Designing a minibinder against a DUF192 domain-containing protein

The target is a DUF192 domain-containing protein from a Chloroflexota bacterium.

Target sequence: MARLVRTLGVTLLVLWTLHTLVVTGPIMLNAHYTDLLRGTPQGAVRALLGDPIQDSTQEVVASVPAHGDVLVLVDASELDGFAYFWLTYWLYPRHVQLSADLAAASTTSATSIVYFQRADAPALTAPSGYALRSEITAAGGAHTLVFVKTEAST

Starting binder sequence: GEITVEVEEFVYPNGDPLKMIKVEDEEKGFSLDIAVMKKEDRKILLTLIYKEKDGKKKLDHLRIEGDADELKDLINEAINLAIDAIESN

Co-folded model of the target and the binder:
């Protein structure tokens, strides 16, 4: 029994790592899911409360077009699996691309751009081909900006 | 360095489950997060790879969708291949 559980655990590790390496290219590493790892619904909810991403998620979902990719810009401290899994769930079936590099806004082909701006973070003006659709005020002076691609814009 | 594996479940406010596996090597600054979520009768596999090098963080992510039977078959086949590779070592 113990060998079977260990073998399964090692197998899952190898499969997920290899699959990710083959499909996504270069490996990028991250750590810090302690709030998610607490494992209780109340603990997970508490970790989300006061989070600019959680606080503005419903308005983001309402503001983003129903189809197309979504580029999500977050602070580097929020560049983790929680933001990706949370937003992918609520934005489904749209595809989420997560980045901490504001320059991605200038080269993206995404239909919309969502910037979860911390209070002391750099401003982002609408990139060429995008218009600001929503500015959502979050706790602590944070803002969430939603830019949407302008198809017929001249 | 030492590889740690943690398994966790989270329930979204609307009741849908998210199951997560976190694989981490803290000395190498490596993290691989694997999650399966259910939405609209589909299981969605999400992966996120994070690496920190020289104080810089890099992230990559992947999304794979399928019905429950397709995902089970893919996972079972990959498990068997990995077991063969481990035991041949």
């Amino acid at each position: 029994m113990a060998r079977l559980v260990r073998t399964l655990g090692v197998t899952l590790l190898v499969l997920w790592t290899l699959h990710t390496l083959v499909v996504t290219g270069p490996i990028m590493l991250n750590a810090h899911y302690t709030d998610l790892l607490r494992g209780t619904p109340q603990g997970a909810v508490r970790a989300l409360l006061g989070d600019p991403i959680q606080d503005s998620t419903q308005e983001v979902v309402a503001s983003v077009p129903a189809h197309g990719d979504v580029l999500v810009l977050v602070d580097a401290s929020e560049l983790d699996g929680f933001a990706y899994f949370w937003l992918t769930y609520w934005l489904y079936p749209r595809h989420v691309q997560l980045s901490a590099d504001l320059a991605a806004a200038s080269t993206t082909s995404a239909t919309s751009i969502v910037y979860f701006q911390r209070a002391d973070a750099p401003a982002l003006t609408a990139p060429s081909g995008y218009a600001l659709r929503s500015e959502i005020t979050a706790a602590g002076g944070a803002h969430t900006l939603v830019f949407v691609k302008t198809e017929a814009s001249t | 360095g030492e590889i740690t594996v943690e398994v966790e479940e989270f329930v979204y406010p609307n009741g849908d489950p998210l199951k997560m596996i976190k694989v981490e090597d803290e000395e190498k600054g490596f993290s691989l997060d694997i999650a399966v979520m259910k939405k609209e009768d589909r299981k969605i596999l999400l992966t996120l790879i994070y690496k920190e090098k020289d104080g810089k963080k890099k992230l990559d992510h992947l999304r794979i969708e399928g019905d429950a039977d397709e995902l089970k078959d893919l996972i079972n086949e990959a498990i068997n291949l990995a077991i063969d590779a481990i035991e041949s070592n």

All structures and binding outcomes here are computer predictions, not measurements.

The L46N, I79F variant is predicted to engage the target far less strongly than the starting design. Binder L46, on strand 4, originally rests against target Y84, F85 and T88, while I79, on the binder's helix, touches target L15. The variant has no reliable docked structure. Polar asparagine may suit the aromatic patch poorly, but either mutation could be responsible, and neither is kept.

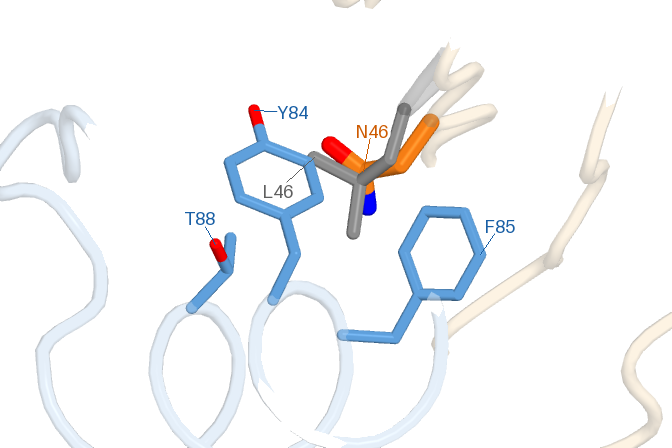
L46N beside target Y84, F85 and T88, with the old side chain gray, the new one orange and target residues blue. Each close-up shows one of several predicted models, with close polar atoms joined by dashes; the text counts only contacts that most of the models share.

Incorporating V23I and L59F is expected to boost affinity. On binder strand 5, L59 contacts target L79 and L98; phenylalanine keeps both and also reaches D80. The binder shifts, bringing its R42 against target Y92. Position 23, on strand 2, makes no lasting contact before or after, so the larger hydrophobic surface of F59 is the likelier, though untested, explanation. This variant becomes the working design.

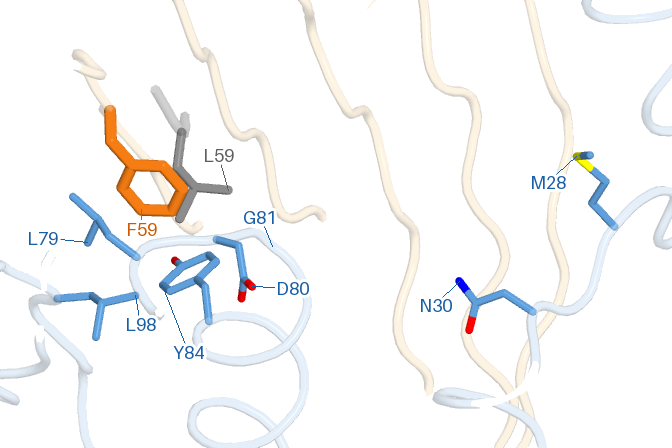
L59F with target L79, D80, Y84 and L98 among its surroundings.

With R42E and L46F, the binder is likely poorer than the working design. On strand 4, R42 hydrogen-bonds to and lies against target Y92, and L46 meets target Y84, F85 and T88. Neither replacement holds a contact, and the binder moves. Glutamate lacks arginine's reach and donor groups, and a rigid ring may not fit where leucine does. Both are dropped.

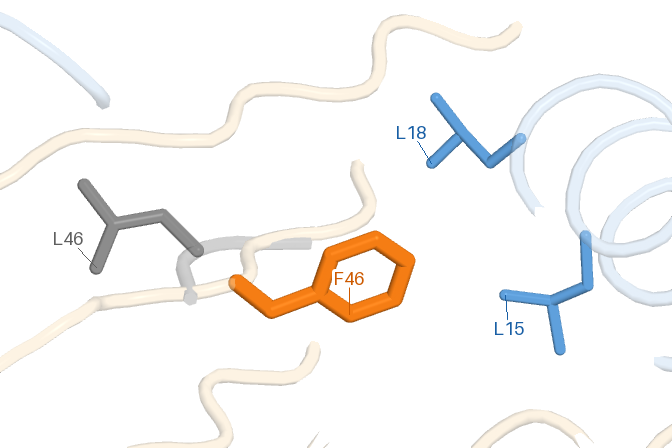
L46F with target L15 and L18, the old binder overlaid on the new pose.

The E8I, F10L variant is modelled as binding less strongly than the working design. Both positions lie on binder strand 1 and only graze the target beforehand. I8 makes no persistent contact, while L10 settles against target V45 and F82. In the shifted pose, however, binder K39 loses its hydrogen bond to the target Y89 backbone, and binder I21 leaves target T17. These losses may outweigh the gain, and the pair is discarded.

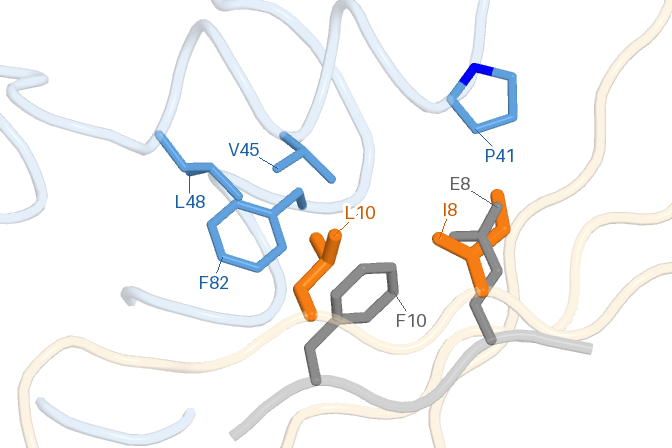
F10L and E8I with target P41, V45, L48 and F82, the old binder overlaid on the new pose.

Introducing M37F and K39W is predicted to reduce affinity sharply. On binder strand 3, M37 touches target T88 and Y89, but F37 retains only Y89. K39 lies along target Y89 and Y92 and bonds to the Y89 backbone, whereas W39 retains only the Y92 contact. Binder Y12 also loses its bond to the target F85 backbone. Flexible chains seem to fit here better than bulky rings, so the working design stands.

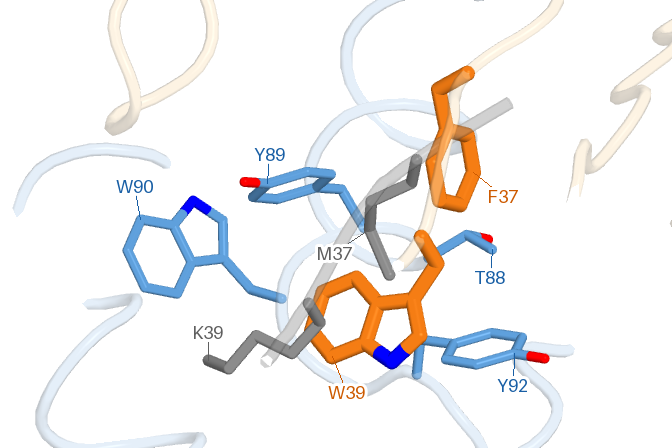
M37F and K39W beside target T88, Y89, W90 and Y92.

P13V with K57F likely makes a far poorer binder than the working design. P13 sits in a binder loop against target W86 and W90, while K57, on strand 5, only brushes target A76 and S77. No dependable pose emerges for the variant. Proline both stiffens loops and stacks well on tryptophan, so its loss is a plausible cause, although K57F may contribute. Neither is retained.

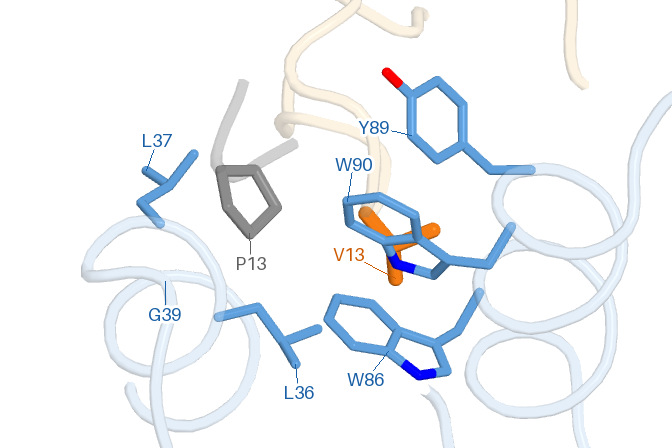
P13V near target W86, Y89 and W90, the variant overlaid on the earlier pose.

The F10W, D16I variant is computed to engage the target much more weakly than the working design, and it is set aside. Binder F10 scarcely reaches target L37, but D16, on strand 2, touches and hydrogen-bonds to target Y89. Isoleucine cannot make that bond, and tryptophan adds bulk. Without a trustworthy pose, the two effects remain conjecture.

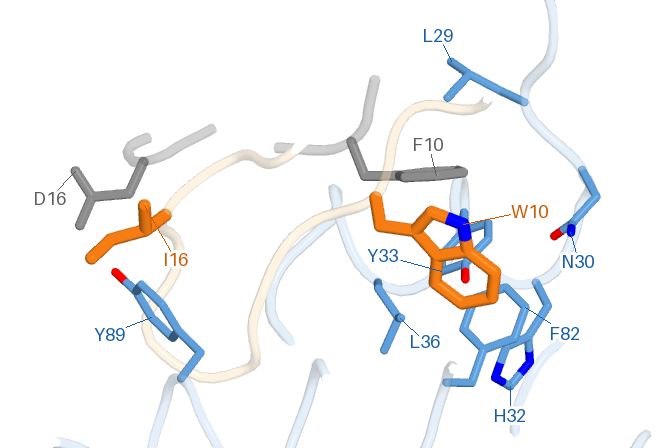
F10W and D16I near target Y33, L36, F82 and Y89, the variant overlaid on the earlier pose.

Incorporating F10D, V11A and K57R is expected to lower affinity greatly. Binder F10 and K57 make only glancing contacts, and V11, on strand 1, makes none that lasts. The variant finds no convincing pose, and the old contacts do not explain so large a loss. The working design is unchanged.

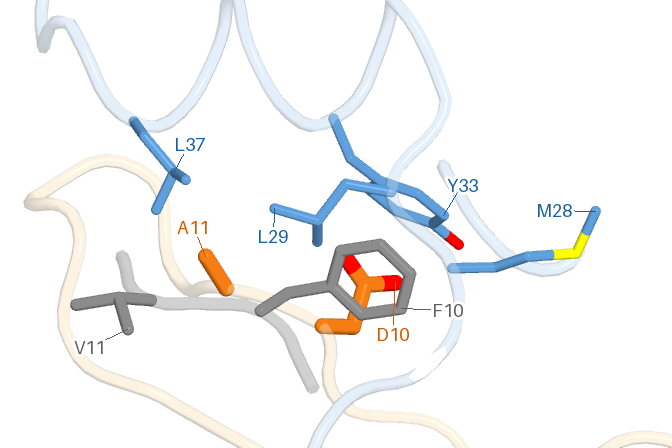
F10D and V11A near target M28, L29, Y33 and L37, the variant overlaid on the earlier pose.

With L48K, Y50F and I83F, the binder is likely far better than the working design. On strand 4, L48 touches target G81 and Y84; lysine instead lies against target F85 and hydrogen-bonds to the L79 backbone, using both its greasy stem and its charged tip. Y50 has no stable partner, whereas F50 meets target L79 and D80. Helix position 83 stays out of contact.

As the binder shifts, its S31 bonds to target D80, its Y12 reaches target F82, and its E40 meets target Y92. No single mutation can take the credit, and all three enter the working design.

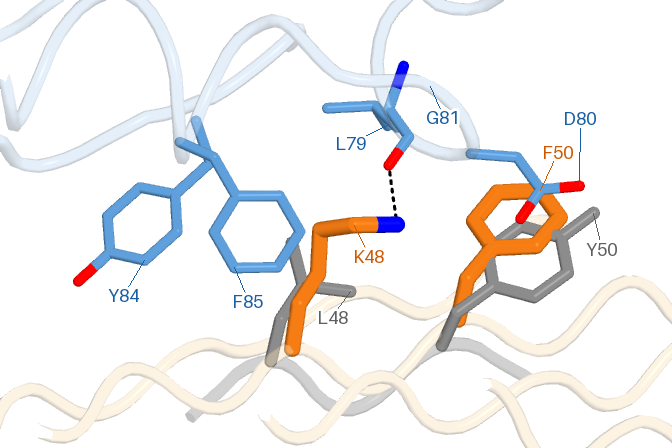
L48K and Y50F with target L79, D80, G81, Y84 and F85, the old binder overlaid on the new pose.

The F10D, E65D variant is predicted to bind far less strongly than this new working design. Binder F10 now rests on target V45 and F82, a hydrophobic surface ill suited to aspartate, and D10 only skims F82. Binder loop residue E65 touches and hydrogen-bonds to target Y92, which the shorter D65 hardly reaches. The bond between binder S31 and target D80 also disappears. Both mutations are rejected.

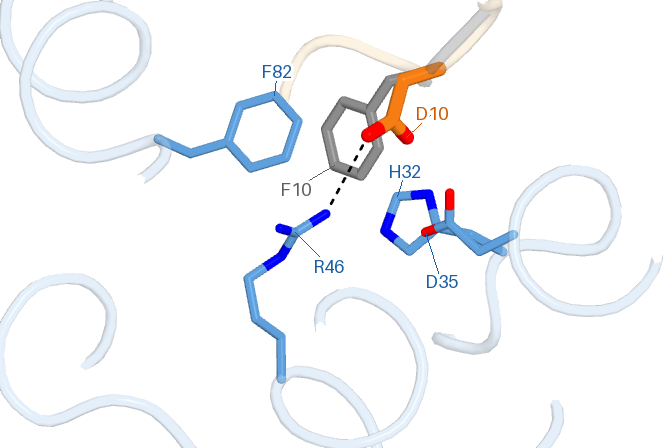
F10D with target H32, D35, R46 and F82, the old binder overlaid on the new pose.

Introducing Y12F, K19L and T47V is expected to leave affinity about the same. On binder strand 1, Y12 contacts target F82, W86 and Y89 and bonds to the F85 backbone. F12 keeps only W86 and Y89, though a new salt bridge from binder K22 to target D80 may compensate. Binder position 19 remains out of contact, and position 47 still just grazes target Y84. The mutations are not carried forward.

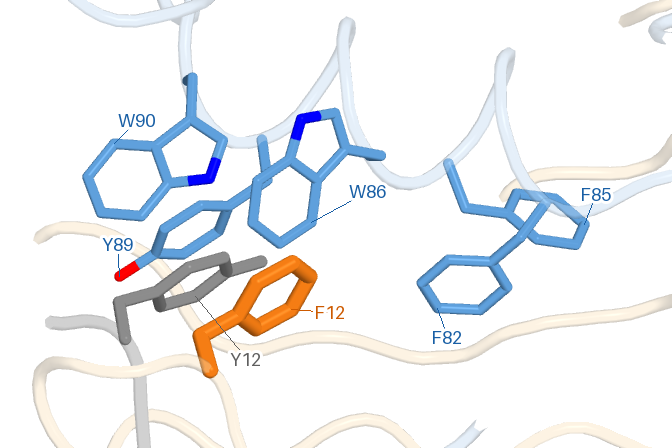
Y12F beside target F82, F85, W86, Y89 and W90.

F10D with L46A likely makes a much poorer binder than the working design. Binder D10 loses phenylalanine's contacts with target V45 and F82. A46 still touches target Y84, F85 and T88, though with less surface to offer than leucine. The pose shifts, and binder E40 and R42 lose their contacts with target Y92. F10D recurs in large predicted losses, making it a suspect, but it is never tested alone. Neither mutation stays.

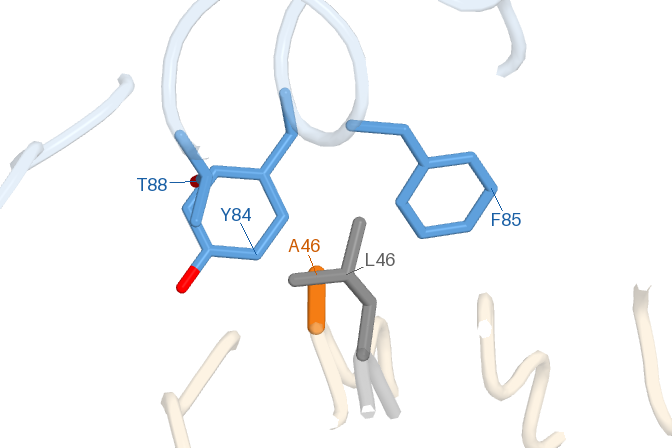
L46A with target Y84, F85 and T88, the old binder overlaid on the new pose.

The E9P, Y12Q, F50L variant is modelled as engaging the target far more weakly than the working design. Binder Q12 keeps none of tyrosine's contacts, while L50 still meets target L79 and D80. P9 gains a contact with target L36, but proline can distort a strand. Since phenylalanine is tolerated at position 12, losing the ring there is a reasonable explanation. All three are dropped.

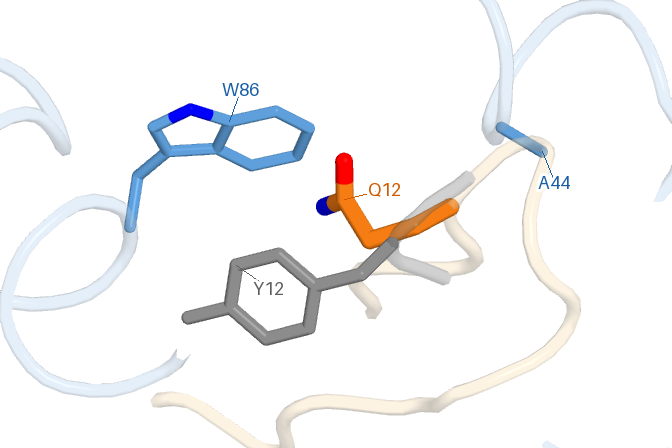
Y12Q with target A44 and W86, the old binder overlaid on the new pose.

Incorporating Y12F, E65D and I75L is predicted to make little difference to affinity. Binder F12 keeps target F82, W86 and Y89 without the backbone bond, and the salt bridge from binder K22 to target D80 reappears. D65 still hydrogen-bonds to target Y92, and helix position 75 makes no contact either way. Tolerance of E65D here points to F10D as the main problem in their earlier pairing. The working design stays as it is.

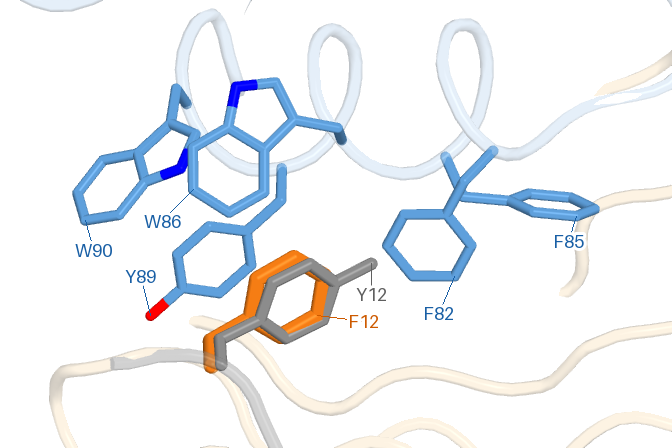
Y12F among target F82, F85, W86, Y89 and W90.

With L18H and K19Q, the binder is likely far poorer than the working design. On strand 2, L18 nestles against target F82 and F85, while K19 has no regular partner. The variant yields no credible pose. The more polar histidine probably suits those two rings badly, although K19Q is not separately tested. Neither is adopted.

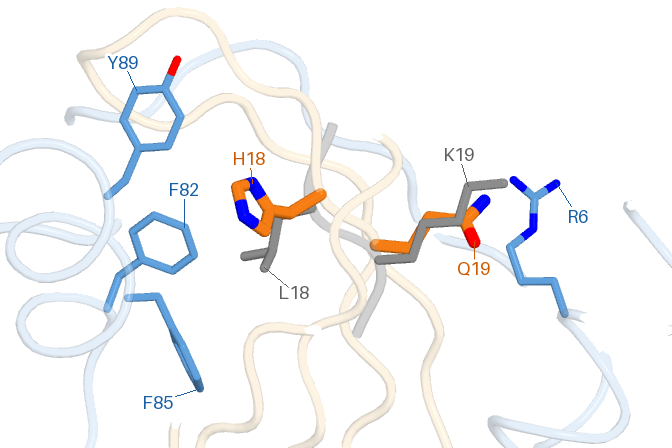
K19Q and L18H near target R6, F82, F85 and Y89, the variant overlaid on the earlier pose.

The best design overall carries V23I, L48K, Y50F, L59F and I83F. It is predicted to bind far better than the start, and its interface is modelled with confidence.

Final binder sequence: GEITVEVEEFVYPNGDPLKMIKIEDEEKGFSLDIAVMKKEDRKILLTKIFKEKDGKKKFDHLRIEGDADELKDLINEAINLAFDAIESN

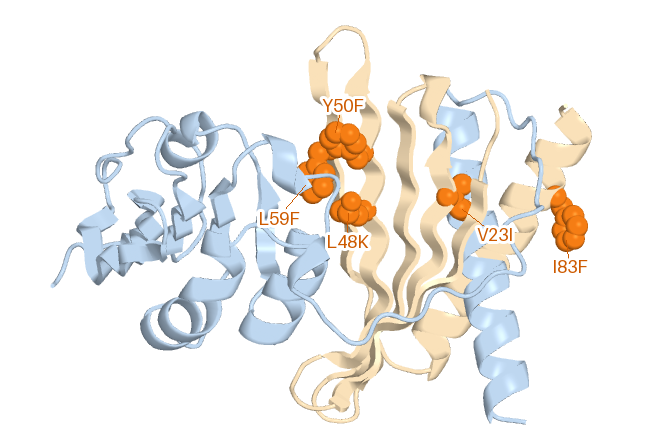
The final complex, with the target pale blue, the binder pale orange and side chains that differ from the start as orange spheres.

The predictions favor a binder sheet that covers the target's aromatic helical face, from F82 to W90, with hydrophobic side chains: phenylalanine at binder position 10, tyrosine or phenylalanine at 12, proline at 13, leucine at 18 and 46, and methionine at 37. Around target L79, D80 and L98, they favor the combination of binder K48, F50 and F59.

Polar binder residues border this core. D16 and K39 hydrogen-bond to target Y89, R42 and an acidic residue at 65 to Y92, and H61 and R63 to the target backbone, although those last two are never varied. Because the mutations come in groups, the warnings are inferences: avoid charge at binder position 10, polar replacements at 12, 18 and 46, bulky rings at 37, 39 and 46, and changes that strip away the hydrogen bonds to target Y89 and Y92.